Biochemist: The target is a Clostridium nitroreductase, or possibly one domain of it, with this sequence: MKINKEIYKKIKREVENDLKNYPYYLISIETPGLGSAIRPDVVINKNLSLSDPVGKSIVDIEYKRALVNAVGFVYDKLDKDSKRIVESSYFRDDLTVGEIREELQIDKNKYYKLKEKAIYKFAMGIGYC

The starting design is a 63-residue minibinder: SKEEKRKNIEEAIRKLKRAVSLAEKIIEFYEKEGDYESANEIKKQLKELEELLKFYEEKLKNV

The two are predicted to dock like this:
Amino acid sequence: MKINKEIYKKIKREVENDLKNYPYYLISIETPGLGSAIRPDVVINKNLSLSDPVGKSIVDIEYKRALVNAVGFVYDKLDKDSKRIVESSYFRDDLTVGEIREELQIDKNKYYKLKEKAIYKFAMGIGYC
Amino acid sequence: SKEEKRKNIEEAIRKLKRAVSLAEKIIEFYEKEGDYESANEIKKQLKELEELLKFYEEKLKNV
Repeated sequence: MKINKEIYKKIKREVENDLKNYPYYLISIETPGLGSAIRPDVVINKNLSLSDPVGKSIVDIEYKRALVNAVGFVYDKLDKDSKRIVESSYFRDDLTVGEIREELQIDKNKYYKLKEKAIYKFAMGIGYC
Repeated sequence: SKEEKRKNIEEAIRKLKRAVSLAEKIIEFYEKEGDYESANEIKKQLKELEELLKFYEEKLKNV
């Protein structure tokens, strides 16, 4: 039980970090004019190096895109209340727990139950478990 | 340096492997739902990810 609890805490921390990064990654890939204007297409090159800024950018962009797709996919399948909780807790940092509970008309137990259920769904959908 | 170059390539491989795993799970999910159009879109990204992964795995051999 304690070992499973520690594994759960590690997974939860990783999921929460990915969720907090999601809006920044989404903006990074949704502004292709700044990046795409410099590199209008993706070309695989044997001479591409990670010490080369272009090579690092391509790998980072593809990684961010894959993560954004996975988080977005799971988010889109959440129920309305769970979406709101995830949005306010991780994507916008704009409401207190009390404020969101009042908006959704749910008690503290329901709030944390929905939040933990959402975290579990993300852990499954992102591949932590 | 040679060691720094190796570390950077290894990190790229780690990121690409995770991205491949993410894409594979989403493809499976879309196919189970019958959304083959969405699944095919992700399959295009998966092919690009796998080509990048192969490129960096080969590059690691030459470091």

What is the site like?

Structural biologist: It is a mostly helical surface with a few loop residues, mixing nonpolar and charged side chains. All the structures and binding changes here are computed predictions, not measurements. The starting binder has two helices and no reliable placement on the target.

Biochemist: What does the binder substitution L22K do to affinity?

Structural biologist: It is predicted to reduce it, so L22 stays. A nonpolar side chain on the binder's first helix becomes charged, but neither version docks convincingly, so contacts can't explain the loss.

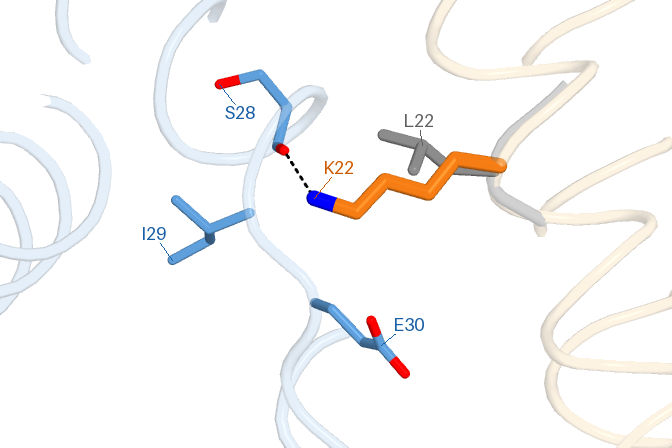
L22K with the old binder laid onto the new pose, showing the old side chain in gray, the new one in orange, and target S28, I29 and E30 in blue. Here and below, any dashes link polar atoms that lie close in one sampled model; the discussion ignores those that don't recur across predictions.

Biochemist: How would N8T with L52M change the interaction?

Structural biologist: It likely wouldn't change it, by the prediction. With one substitution on each helix, the binder's placement remains uncertain, and the starting sequence is still the best design so far.

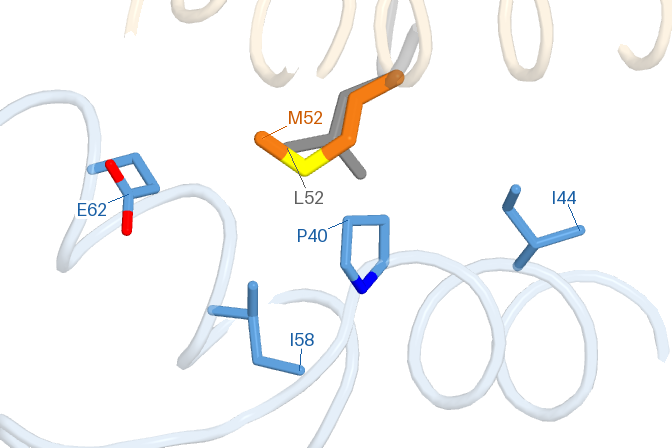
L52M with target P40, I44, I58 and E62.

Biochemist: Do A12N, I26Q, Y30V and E33D together leave affinity unchanged?

Structural biologist: No, predicted affinity increases, and all four are carried forward. The first helix now has a defined position: binder N12 rests on target V59, Q26 on target N69, A70 and F73, and V30 on target F73, while binder D33 forms a salt bridge with target K77. Nonpolar packing beside a charge pair plausibly anchors the helix, but no single substitution can take the credit.

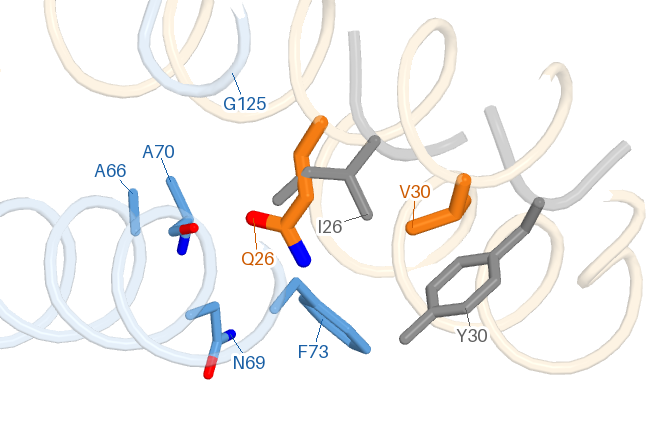
I26Q and Y30V with target A66, N69, A70, F73 and G125.

Biochemist: What do E11W, K44F, L52K and K59V do to affinity?

Structural biologist: They sharply reduce predicted affinity and are dropped. Beforehand, binder E11 only grazes target K56, L52 grazes target E62, and binder K44 and K59 have no steady partner. Afterwards the binder has no dependable placement. Such sparse contacts don't explain the loss, though reshuffling charged and nonpolar residues might disturb the binder's own fold.

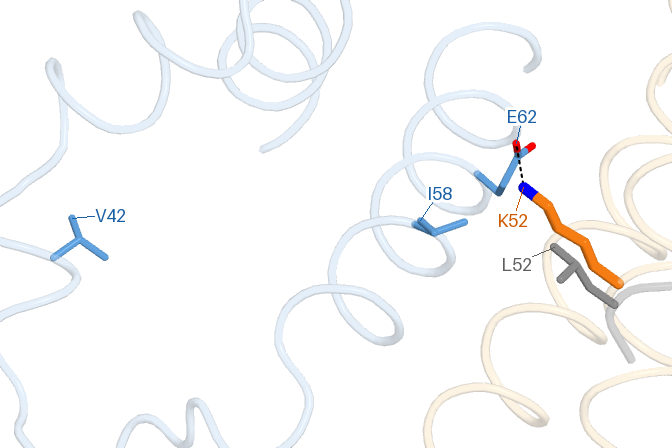
L52K with target V42, I58 and E62.

Biochemist: How would K25Y with Q45T change the interaction?

Structural biologist: It would be expected to weaken it greatly, so neither is kept. Binder K25 lies against target G127, and Q45 hydrogen-bonds to target N69, whereas the variant has no clear docking position. Tyrosine may crowd the target loop, or threonine may be too short for the hydrogen bond.

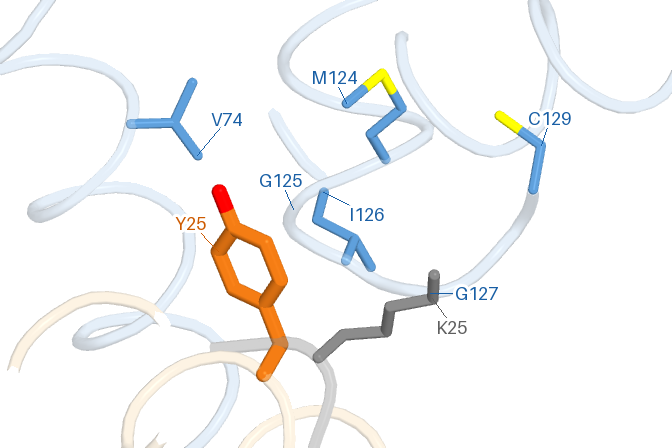
K25Y with target M124, G125, I126 and G127.

Biochemist: Does L52M alone leave affinity as it is?

Structural biologist: No, computed affinity rises, making this the best design so far. Where leucine only brushes target E62, methionine packs against target L50, V59 and E62. Binder K15 also gains contact with target Y63, and F55 with target L50. The longer, flexible side chain seems to reach across better. It makes no evident difference earlier, alongside N8T, perhaps because that binder has no settled interface to improve.

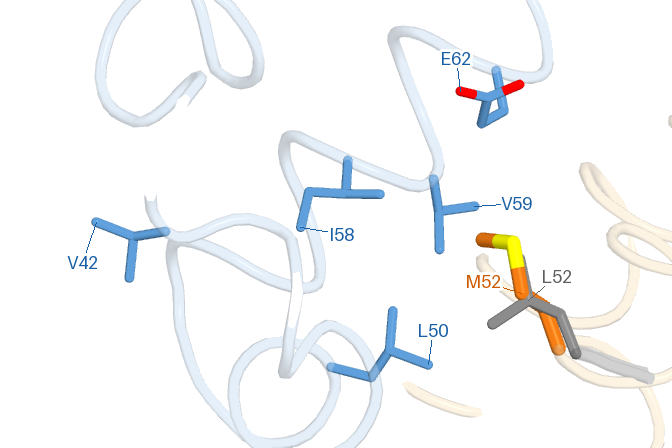
L52M with target L50, I58, V59 and E62.

Biochemist: What does L49Y do to affinity?

Structural biologist: It leaves predicted affinity about the same, and L49 stays. Leucine sits against target E62. Tyrosine keeps that contact, adds a hydrogen bond to it and reaches target A66. A hydrogen bond at an exposed site may merely replace bonds to water.

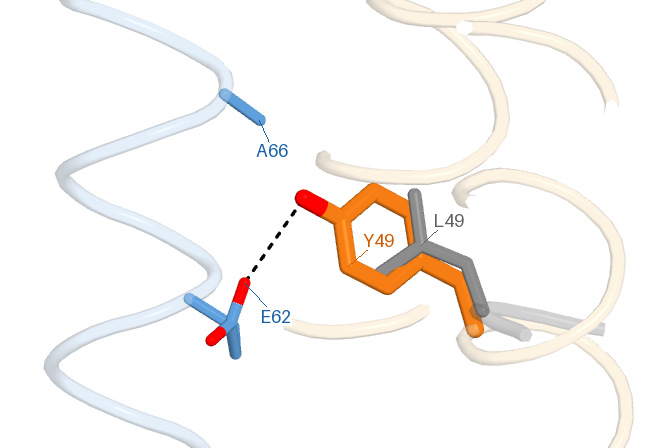
L49Y with target E62 and A66.

Biochemist: How would K25I with Q26L change the interaction?

Structural biologist: It would strengthen it greatly in the prediction, and both are adopted. Binder position 25 goes from touching target G125 and G127 to G125 alone. Position 26, which by now packs only against target N69, adds target F73. Leucine is a natural partner for that aromatic ring, so burying nonpolar surface may help, although this variant doesn't separate the two substitutions.

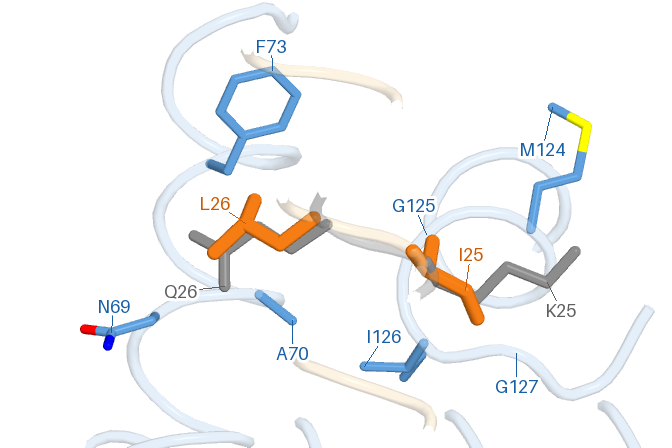
K25I and Q26L with target N69, F73, G125 and G127.

Biochemist: Does L22V leave affinity unchanged?

Structural biologist: No, predicted affinity drops, so leucine stays. Binder L22 fits against target A66, L67 and I126, and valine misses L67. Some contacts appear elsewhere, but others vanish, including the hydrogen bond from binder R18 to the backbone of target I126. This hydrophobic patch appears to need leucine's reach, which would also fit the poor showing of charged lysine here.

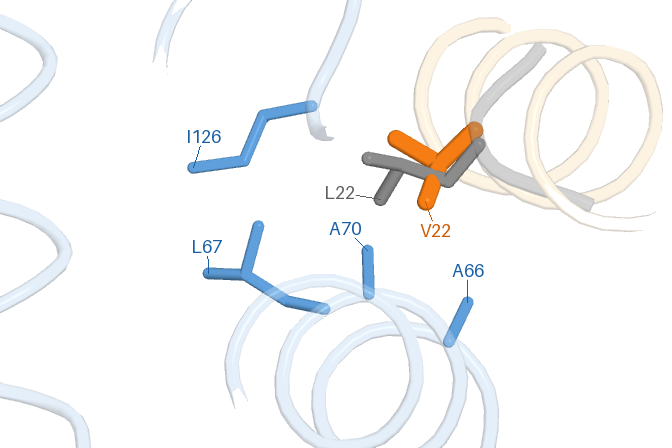
L22V with target A66, L67, A70 and I126.

Biochemist: What do L26F and F29V do to affinity?

Structural biologist: They are predicted to reduce it severely, and neither is retained. Binder L26 contacts target N69 and F73, and F29 contacts target F73 and G125, but the variant can't be placed with confidence. A ring may be too bulky at 26, or valine too short at 29.

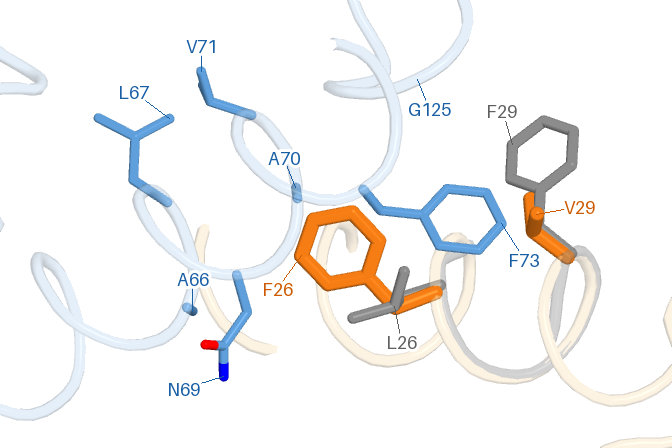
L26F and F29V laid onto the earlier design's pose, with target N69, A70, F73 and G125.

Biochemist: How would M52I change the interaction?

Structural biologist: It would weaken the modelled interaction, so M52 remains. In this design methionine packs against target E62, while isoleucine only skims target V59. As with leucine, a shorter, branched side chain seems less able to span the gap.

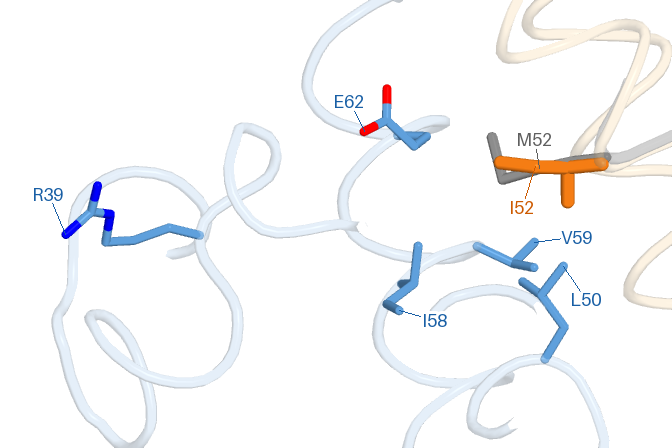
M52I with target L50, I58, V59 and E62.

Biochemist: Does I25N leave affinity intact?

Structural biologist: Yes, predicted affinity is essentially intact, though I25 stays in the best design so far. Isoleucine touches target G125, whereas asparagine lies against target I126 and G127 and hydrogen-bonds to the I126 backbone. Among other shifts, binder R18 loses its own bond to that backbone, so gains and losses may cancel. Position 25 apparently needn't be hydrophobic.

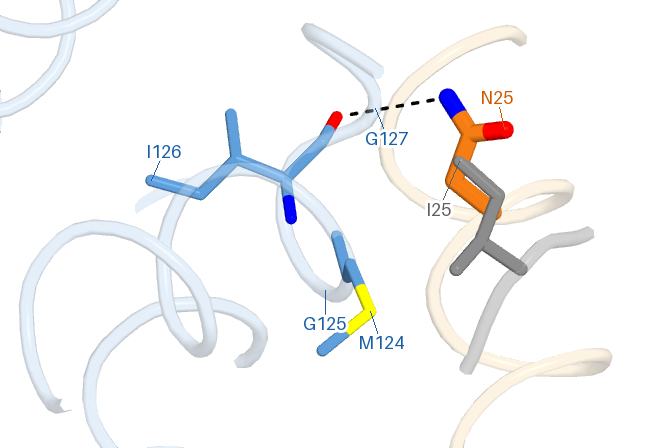
I25N with target M124, G125, I126 and G127.

Biochemist: What does K15E do to affinity?

Structural biologist: It reduces computed affinity drastically, and lysine is kept. Binder K15 lays its hydrocarbon stem along target V59 and Y63 and forms a salt bridge with target D60. With glutamate, no reliable arrangement emerges. Reversing the charge probably turns that attraction into repulsion.

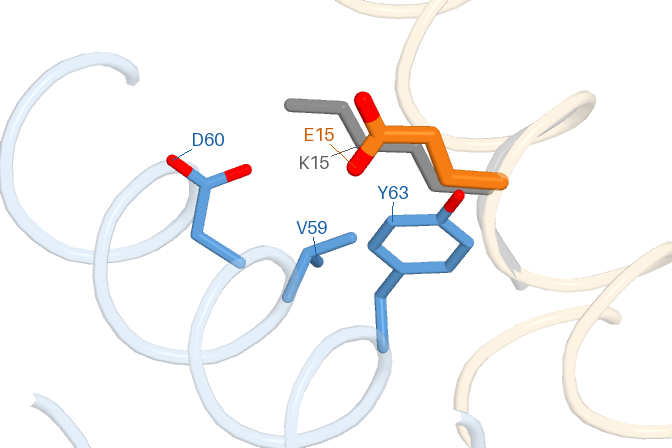
K15E laid onto the earlier design's pose, with target V59, D60 and Y63.

Biochemist: How would L16F change the interaction?

Structural biologist: It would be expected to weaken it greatly, so L16 stays. Leucine nestles against target V59, and with phenylalanine the docking becomes uncertain. Both are hydrophobic, which suggests that the larger, rigid ring simply doesn't fit.

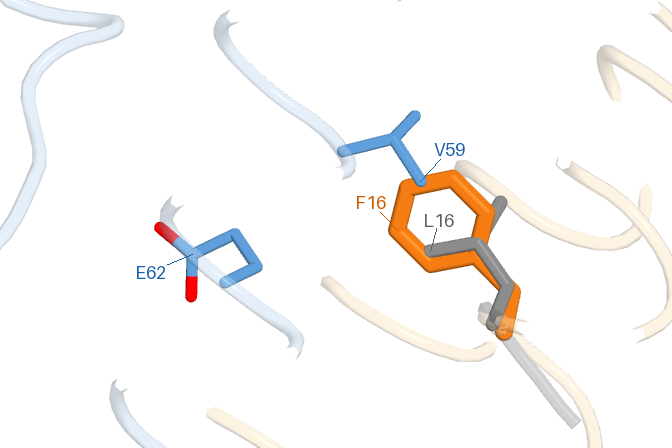
L16F laid onto the earlier design's pose, with target V59 and E62.

Biochemist: Do A19K and Y56L leave affinity as it is?

Structural biologist: No, predicted affinity falls steeply, and both are discarded. Binder A19 lightly touches target E62, Y63 and A66, and Y56 leans on target L50 and V59. The variant has no settled position. Lysine may not fit where alanine does, and leucine may lose the ring's broad packing, but the effects can't be separated.

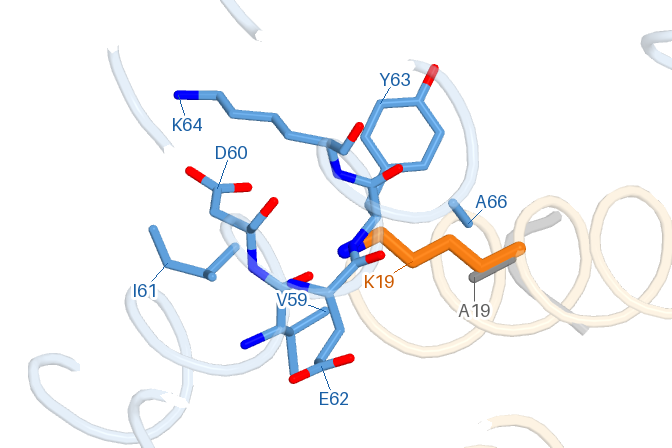
A19K laid onto the earlier design's pose, with target E62, Y63 and A66.

Biochemist: What does L49H do to affinity?

Structural biologist: It is predicted to reduce it greatly, so leucine remains. Histidine keeps leucine's contact with target E62 and adds a hydrogen bond to it, as tyrosine does without harm. Binder E48 now comes close to target E62, and those like charges may repel. Yet binder R18 and Q45 gain contacts, so the contacts don't fully explain a loss this large.

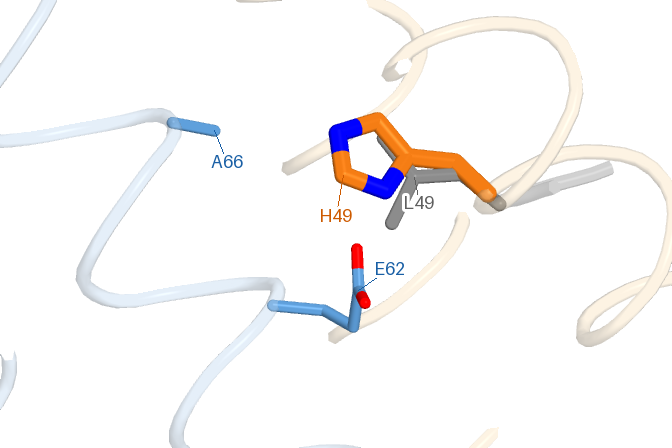
L49H with target E62 and A66.

Biochemist: How would R18G, Q45H, E48K and F55H change the interaction?

Structural biologist: They would weaken the predicted interaction severely, and none is kept. Binder R18 forms a salt bridge with target D18, packs against target Y63 and Y128, and hydrogen-bonds to Y128 and the backbone of target I126. Binder Q45 grazes target R65 and N69, F55 touches target L50, and binder E48 has no steady partner. The variant doesn't dock convincingly. Losing arginine's network to a helix-destabilizing glycine is a plausible cause, but it isn't isolated.

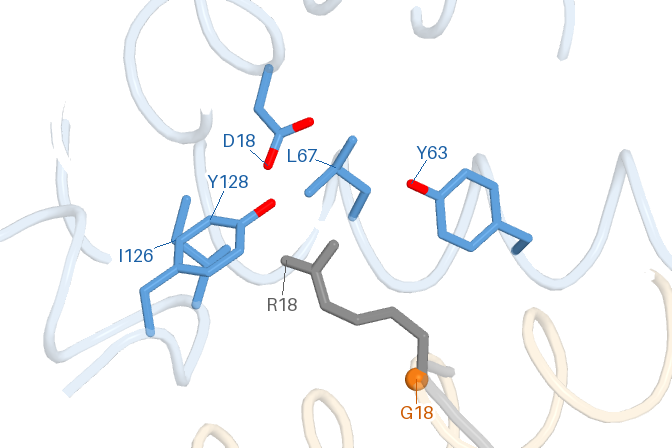
R18G laid onto the earlier design's pose, with target D18, Y63, I126 and Y128.

Biochemist: Do I25Q, L26N, D33K and Y56I leave affinity unchanged?

Structural biologist: No, computed affinity drops a long way, and the set is dropped. Beforehand, binder I25 contacts target G125, L26 target N69 and F73, and Y56 target L50 and V59, while binder D33 pairs with target K77. Afterwards the placement is uncertain. Lost nonpolar packing and a lysine facing a lysine could both contribute.

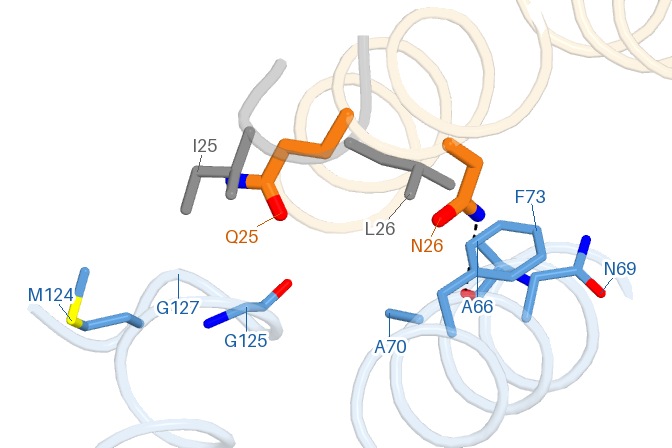
L26N and I25Q with target N69, A70, F73 and G125.

Biochemist: What does F29L do to affinity?

Structural biologist: It raises predicted affinity and is carried forward. Phenylalanine touches target F73 and G125, while leucine touches only F73. The contacts alone don't explain the gain. Leucine may fit more easily beside that ring while keeping the patch nonpolar.

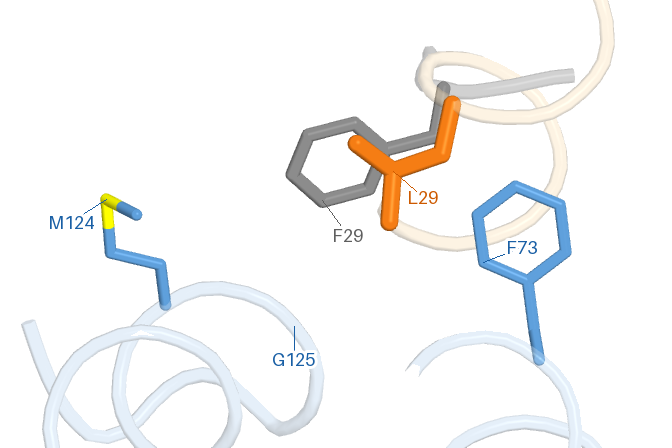
F29L with target F73, M124 and G125.

Biochemist: Which design comes out best overall?

Structural biologist: The one carrying A12N, K25I, I26L, F29L, Y30V, E33D and L52M. It has a confidently modelled interface and is predicted to bind far better than the starting design. Its sequence is: SKEEKRKNIEENIRKLKRAVSLAEILIELVEKDGDYESANEIKKQLKELEEMLKFYEEKLKNV

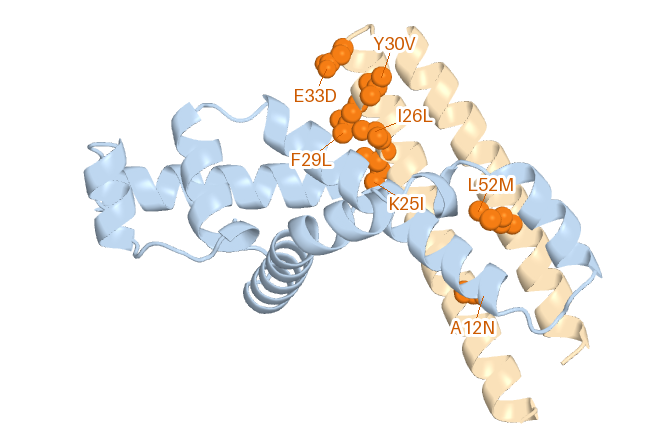
The whole final complex, with the target in pale blue, the binder in pale orange and the side chains that differ from the start as orange spheres.

Biochemist: So what does this target want from a binder?

Structural biologist: The predictions favor a first helix with a nonpolar face flanked by complementary charges. Binder L16 meets target V59, L22 meets target A66, L67 and I126, and binder L26, L29 and V30 gather around target F73. Leucine does better than phenylalanine at 16 and 29, and better than valine or lysine at 22. For charges, binder K15 pairs with target D60, R18 with target D18, and D33 with target K77, though only position 15 is tested alone.

On the second helix, the predictions favor flexible methionine at 52, against target I58 and E62, and leucine or tyrosine at 49. Binder Y56 and K59 add packing against target V59 and L50 respectively. Back on the first helix, position 25 accepts isoleucine or asparagine.

They disfavor a negative charge at binder position 15, histidine at 49 and isoleucine at 52. Less certainly, since the evidence comes from combined substitutions, they argue against enlarging binder A19, removing the R18 side chain, reversing the charge at 33, putting an aromatic or polar residue at 26, or giving up the ring at 56.